# Side-chain swaps in a nanobody against a Devosia papain-like cysteine peptidase

The target, a papain-like cysteine peptidase from unclassified Devosia (possibly one domain of the protein): MQRVRAAISLGPNCRGKYHLHRVFADASPSGVFDWQVTPVEAIHCYLRQDFAGLFERADLVVRAGVVWNARYGTSHQHEFPRDLSPGQLDACYPAARARHEHLCRKTRALLGGRGPLLLVFSRPVAGEVVAELRAAVSRYNPRLAFHLVAEPAAGAVGDWTGNAEVWDELLTPFDITLLEGLAAAWRKRRRDRRRAAGRAPMPPHALP

The starting binder, a 112-residue nanobody: EVQLVESGGGLVQAGGSLRLSCVASGISSSLDNAAWYRQPPGNERDWVATILGDITLYADSVKGRFTVSRDNAKNTLYLQMNSLEPEDTATYYCWDFINEIWGQGTLVTVSS

Backbone model:
Amino acid sequence: MQRVRAAISLGPNCRGKYHLHRVFADASPSGVFDWQVTPVEAIHCYLRQDFAGLFERADLVVRAGVVWNARYGTSHQHEFPRDLSPGQLDACYPAARARHEHLCRKTRALLGGRGPLLLVFSRPVAGEVVAELRAAVSRYNPRLAFHLVAEPAAGAVGDWTGNAEVWDELLTPFDITLLEGLAAAWRKRRRDRRRAAGRAPMPPHALP
Amino acid sequence: EVQLVESGGGLVQAGGSLRLSCVASGISSSLDNAAWYRQPPGNERDWVATILGDITLYADSVKGRFTVSRDNAKNTLYLQMNSLEPEDTATYYCWDFINEIWGQGTLVTVSS
Repeated sequence: MQRVRAAISLGPNCRGKYHLHRVFADASPSGVFDWQVTPVEAIHCYLRQDFAGLFERADLVVRAGVVWNARYGTSHQHEFPRDLSPGQLDACYPAARARHEHLCRKTRALLGGRGPLLLVFSRPVAGEVVAELRAAVSRYNPRLAFHLVAEPAAGAVGDWTGNAEVWDELLTPFDITLLEGLAAAWRKRRRDRRRAAGRAPMPPHALP
Repeated sequence: EVQLVESGGGLVQAGGSLRLSCVASGISSSLDNAAWYRQPPGNERDWVATILGDITLYADSVKGRFTVSRDNAKNTLYLQMNSLEPEDTATYYCWDFINEIWGQGTLVTVSS
């Protein structure tokens, strides 16, 4: 059993945060990657740019009700109302930017500390991709102790909240025991999770 | 397996034009959500242009000179580069946002 201060998603999609919330409940803090789709290269950009400049209005466009960052290839549904029209973007952007910046600050604070952290990557990828991400996190903060794990096998096509057994095995080695209250809440969530297996919270959006 | 192959690079004089191509092949290949990036010698990769369905967006440094387009029948993304400047010298890469793959790049050299 490996103890960590927090477990957060490193992207690239919403599956990671979905399962972290299911397993760890409130012990899994929110981060910028939780509810957006972030290509691997964009994750590297977040780290290289210290989470700055990745949500500029000039880079954002609306396509089929979804806000895209055309520069970095990210897509964003939680920062904006569902089925947004192109004309609504300017009105919604200030609040969405403020939420994105808040989540960036939270993620920066965790990655800028000492850890230990659990970072999850929610898509099967070649080992080199994971190794490069691990190296990028180490370069971002060489004093951070962390584990980076990746989803080892894809779930069923179109079942973006699925694959729970794989995620249970992936997360089983880790324990979040930072505070007495947090530890108690986490143990309760594990019991509730076993009873509610396959019954996920409403997903925030379909993955692209 | 999806693969991207860029072509059309070469040596061109300042003020000249080139048209780059990026051909996608493989299962579920699509350049509907794709972009061009470039890496100048000794520098980091910079964004050039993006196509998202019918929407196009350009970096300020190329706006008005470069045009991104797509031919769905040929699974090909194009970058038409006009009024080339020495600062446009770079290796140009095609990126597929969905499959998250890069091409191998095509070198463009703009001489003064």

The site spans the target's strand residues V61, R63, W68 and G73, the loop A70–Y72, and a patch formed by P39, V40, E41 and R123. At the start, the binder's CDR1 and CDR2 lie mainly against V61, R63, W68 and A70, its framework meets the loop, and CDR3 reaches G73 and the patch. Residues are numbered sequentially along each chain, without an antibody numbering scheme.

Every structure and outcome here is computed, and none rests on a binding measurement. Each mutant is built on, and compared with, the best design up to that point, called the parent.

## T50Y

For T50Y, the predicted call is much worse. The binder's T50, in CDR2, rests against the target's A70 and hydrogen-bonds to its backbone. With tyrosine, no reliable binding arrangement emerges, which suggests that the ring is too large for this spot. The starting design remains the parent.

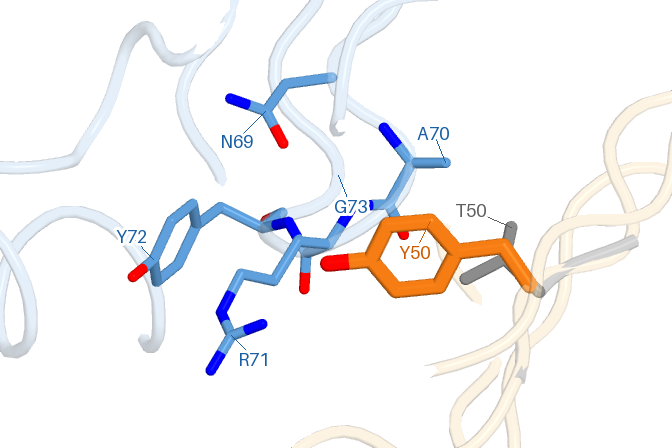
T50Y laid onto the earlier design's pose near target N69–G73, with the old side chain in gray, the new one in orange and target residues in blue. These views use one predicted model apiece and draw its polar contacts as dashes; the text counts only contacts that most of the models share.

## G53Q

Following G53Q, the binder is predicted to bind far less tightly. G53 in CDR2 only grazes the target's R63. Glutamine lies against that arginine, but the binder's D32 loses its salt bridge to R63 and its N33 leaves the target's W68. A side chain here may crowd its neighbours or strain a turn that needs glycine. The swap is dropped.

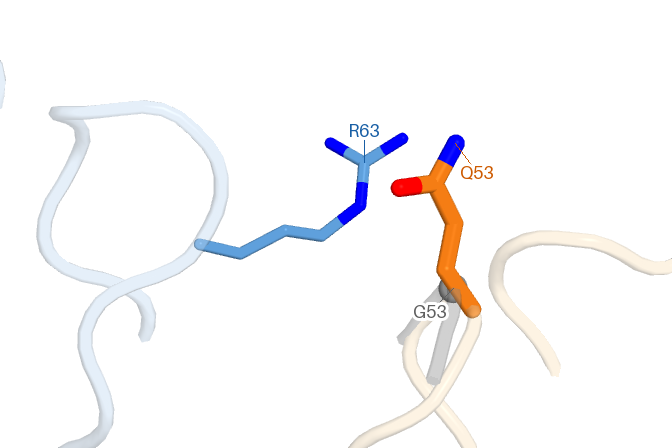
G53Q beside target R63.

## F97Y

For the F97Y variant, predicted affinity declines steeply. F97 in CDR3 sits against the target's G73. Tyrosine keeps that contact, reaches target Y72 and hydrogen-bonds to the backbone of A70, while the binder's N33 loses touch with target W68. The contacts do not readily explain so large a loss, though burying a hydroxyl may cost more than its bond repays. Phenylalanine stays.

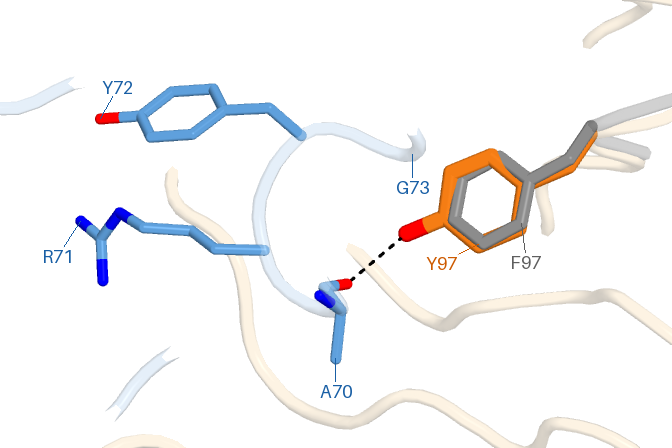
F97Y beside target A70, R71, Y72 and G73.

## N33F + L57K

Put simply, N33F + L57K is expected to make the binder stick more tightly. In CDR1, N33 hydrogen-bonds to the target's R63 and touches W68; phenylalanine gives up the bond and lies against W68 and G73. In CDR2, L57 touches target D59, V61 and A70; lysine keeps the latter two and hydrogen-bonds to the backbone of A58. Elsewhere, binder L52 gains target R63 and binder F97 gains target Y72, while binder W47 leaves A70.

An aromatic ring suits a tryptophan neighbour, and lysine offers a nonpolar stem with a polar tip, but neither swap can be credited alone. The double mutant becomes the parent.

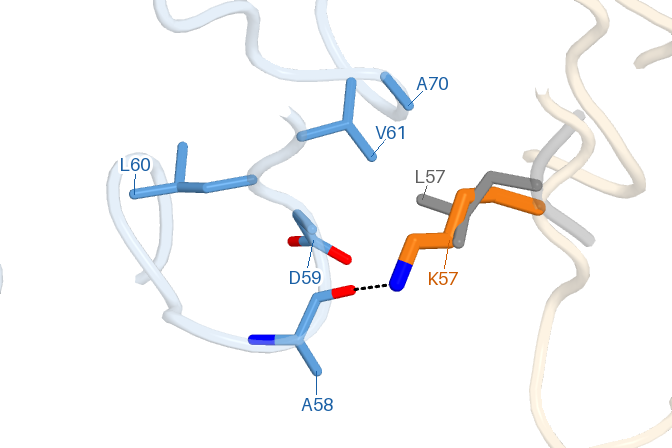
L57K beside target A58, D59, L60, V61 and A70.

## L52I in the N33F + L57K parent

Variant L52I shows essentially no change in computed affinity. At this CDR2 position, both isomers lie against the target's R63 and W68. The framework adds a salt bridge from E44 to target R48 and a hydrogen bond from W102 to target E41, without evident benefit. The parent keeps leucine.

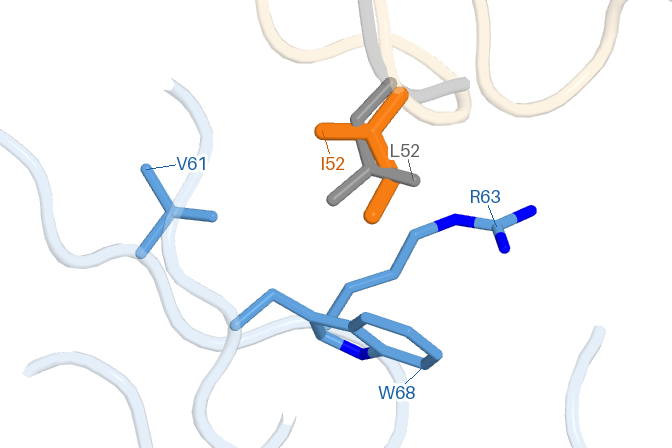
L52I beside target V61, R63 and W68.

## S28G

Provided S28G is present, the binder's modelled hold on the target stays about the same. Neither serine nor glycine at this CDR1 position makes lasting contact with the target, so the interface probably has little to gain or lose. The swap is not kept.

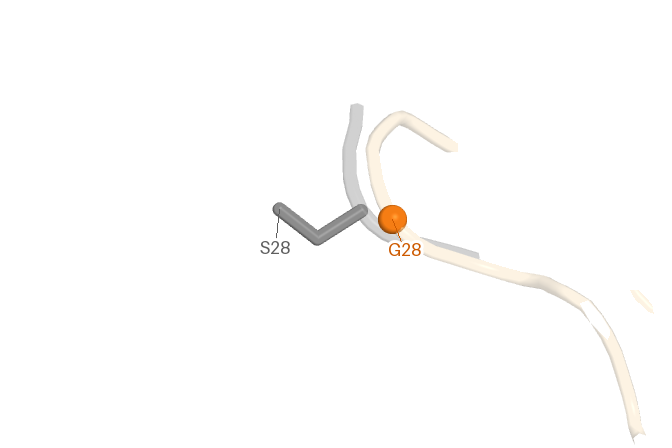
S28G, with no target residue close enough to be drawn.

## E100D

For E100D, the predicted call is better. E100 in CDR3 touches the target's P39, hydrogen-bonds to the backbone of V40 and forms a salt bridge with R123. Aspartate preserves all of this and also nestles against R123. The shorter, less flexible acid plausibly makes the same bonds with a closer fit.

Other contacts rearrange. The binder's F33 trades target G73 for R63, its E44 pairs with target R48, and its W47 bonds to the backbone of target A70. Its D32 and L52 lose their salt bridge and packing, respectively, with R63. E100D is carried forward.

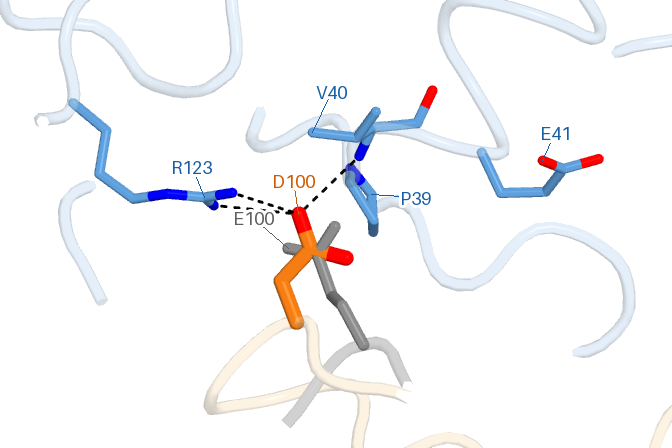
E100D beside target P39, V40, E41 and R123.

## L52I in the N33F + L57K + E100D parent

Following L52I, the binder is now predicted to bind more tightly. In this parent, L52 touches the target's W68 and A70 and hydrogen-bonds to R63 through its own backbone. Isoleucine lacks that bond but fits against R63, W68 and A70 together. Meanwhile, binder I55 leaves R63, and binder W95 moves from target E41 to G73.

The same swap was neutral before E100D, so its value seems to depend on context: isoleucine's branching may suit a slightly reseated interface. This mutant becomes the parent.

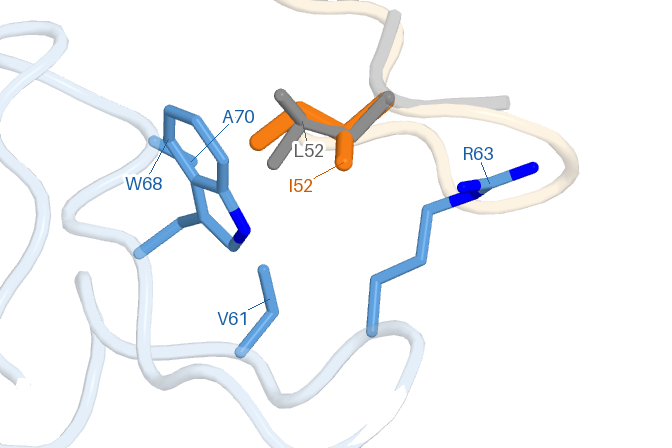
L52I beside target V61, R63, W68 and A70.

## G53R

For the G53R variant, predicted affinity falls sharply. Where the binder's glycine just brushes the target's R63, arginine leaves the complex without a dependable arrangement. Charge repulsion could contribute, but neutral glutamine also fares very badly, so lack of room or a backbone need for glycine better explains both. G53 is retained.

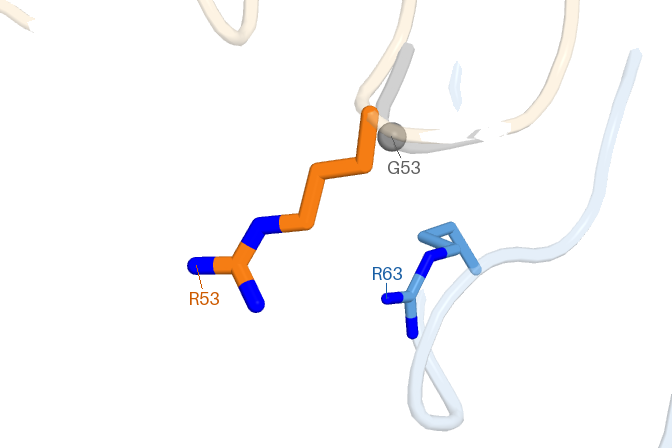
G53R beside target R63.

## D54E

Put simply, D54E should leave the binder sticking much as before, according to the prediction. D54 in CDR2 has no persistent target contact, whereas the longer glutamate forms a salt bridge with the target's R63. An exposed ion pair may barely repay the cost of shedding water and fixing a flexible side chain. The parent is unchanged.

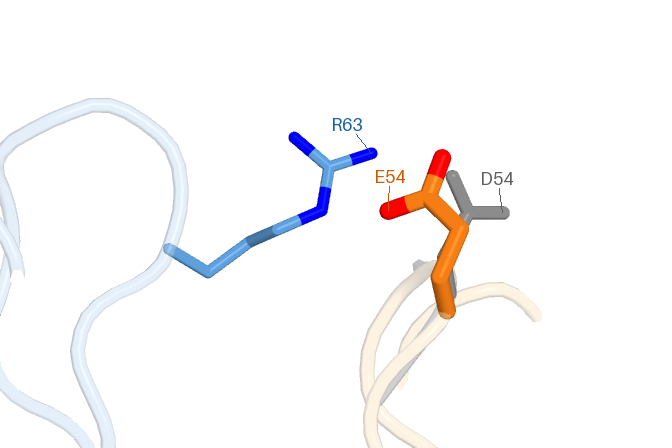
D54E beside target R63.

## D32W

Variant D32W shows a large loss in computed affinity. In the current parent, D32 of CDR1 again forms a salt bridge with the target's R63. With tryptophan the binder shifts position, and the new residue bonds to the backbone of target H78 and lies against E79, F80, P81 and R99. The binder's F33, E44 and I55 lose their packing with target R63, R48 and V61, respectively. The bulky ring appears to gain its contacts at the expense of the original fit, and it is discarded.

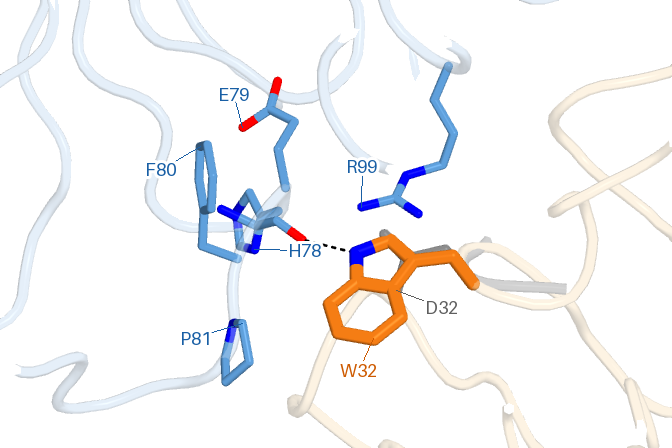
D32W, with the old binder laid onto the new pose, beside target H78, E79, F80, P81 and R99.

## D100R

Provided D100R is present, the binder's modelled hold loosens greatly. Arginine still touches the target's R123, but it replaces aspartate's salt bridge with like charges close together, and it loses the contacts with P39 and the V40 backbone. Farther away, binder I52 leaves target W68 and A70, and binder W95 leaves target Y72. Since both acids are accommodated here, charge reversal is the likely cause, perhaps compounded by size. D100 stays.

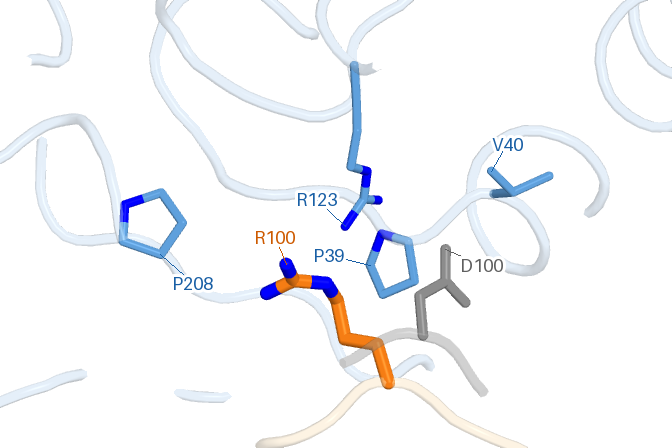
D100R beside target P39, V40, R123 and P208.

## T50Y in the N33F + L57K + E100D + L52I parent

For T50Y in this background, the predicted call is again much worse. The binder's threonine still touches the target's A70 and bonds to its backbone, and tyrosine again yields no trustworthy complex. The intervening swaps have apparently made no room for a ring, so the parent stands.

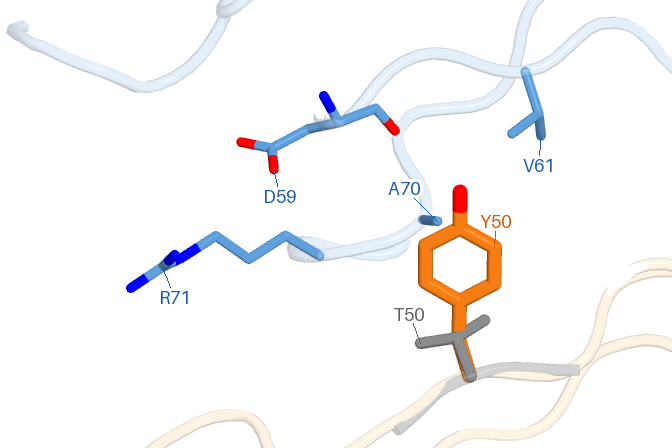
T50Y laid onto the earlier design's pose near target D59, V61, A70 and R71.

## F33L + T50G

Following F33L + T50G, the binder is predicted to bind less tightly. Leucine at 33 keeps the target's W68 but no longer reaches R63. Glycine at 50 loses the hydrogen bond to target A70 and scarcely meets that residue.

The surroundings adjust: binder I52 gains target V61, W95 trades target G73 for E41, F97 trades target W68 for A70, and E44 loses its packing with target R48. Both swaps remove volume and may leave the interface underfilled, but their effects cannot be separated. Neither is kept.

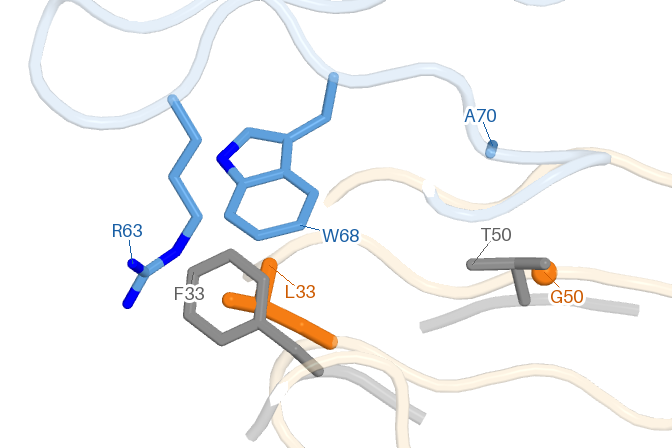
F33L + T50G beside target R63, W68 and A70.

## T50Y + I98F

For the T50Y + I98F variant, predicted affinity drops heavily. In the parent, T50 bonds to the target's A70 and I98 of CDR3 rests against the target's W68. The double mutant finds no convincing placement. T50Y alone does the same, so little can be learned about I98F. Both swaps are set aside.

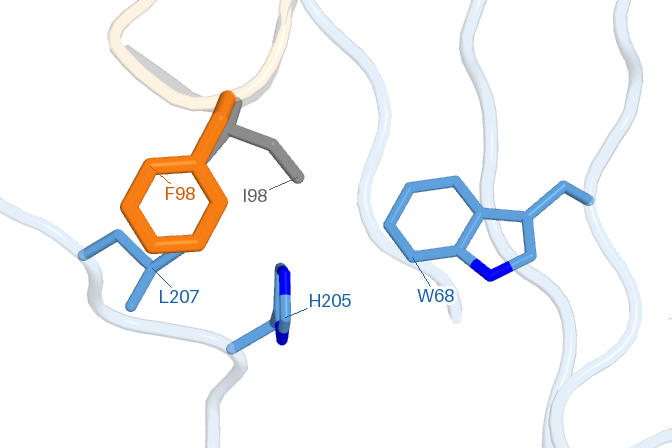
I98F laid onto the earlier design's pose near target W68, H205 and L207.

## I52E

Put simply, I52E is expected to make the binder stick far less tightly. The binder's I52 fits against the target's R63, W68 and A70, and with glutamate no well-defined complex is obtained. Although R63 offers an opposite charge, the position probably needs a nonpolar side chain, as both leucine and isoleucine provide. The swap is not adopted.

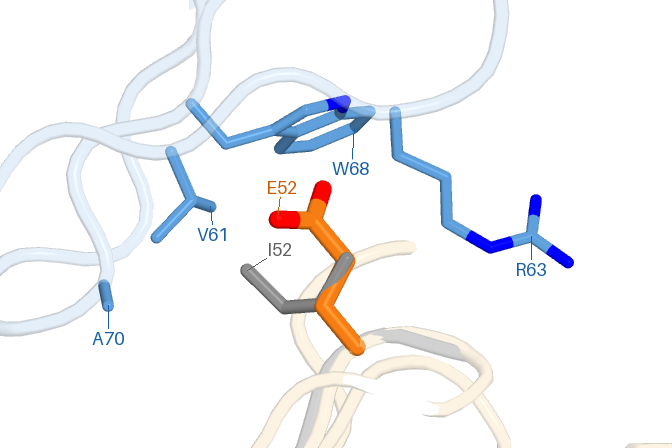
I52E laid onto the earlier design's pose near target V61, R63, W68 and A70.

## The resulting design and the target's preferences

The best design overall is N33F + L52I + L57K + E100D. Its modelled interface is well defined, and it is predicted to bind far better than the starting nanobody.

Its sequence is: EVQLVESGGGLVQAGGSLRLSCVASGISSSLDFAAWYRQPPGNERDWVATIIGDITKYADSVKGRFTVSRDNAKNTLYLQMNSLEPEDTATYYCWDFINDIWGQGTLVTVSS

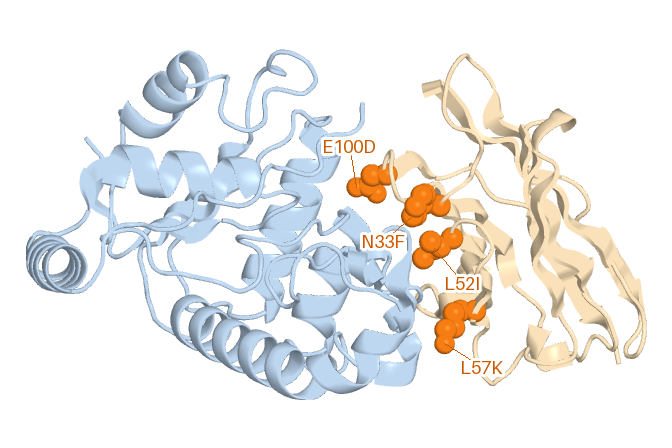
The whole final complex, with the target in pale blue, the binder in pale orange and the side chains that differ from the start as orange spheres.

The predictions favor nonpolar cover around the target's W68, supplied by the binder's F33, I52, F97 and I98, with a branched aliphatic residue at 52. F33 and K57, which bonds to the target's A58 backbone, are supported only as a pair. Against target A70, the binder's position 50 is best served by threonine, compact and able to hydrogen-bond. At the edges, the predictions favor short acids facing the target's arginines: D32 opposite R63, and D100 opposite R123 and the V40 backbone. The binder's Y37, E44, W47, I55, W95 and W102 also contribute contacts, but no mutant tests them.

The predictions disfavor tyrosine at binder positions 50 and 97, glutamate at 52, tryptophan at 32, arginine at 100, and the replacement of G53 by a long side chain. S28G and D54E make little computed difference. Extra contacts are no guarantee of a predicted gain, and the favored swaps are those that refine the fit already present.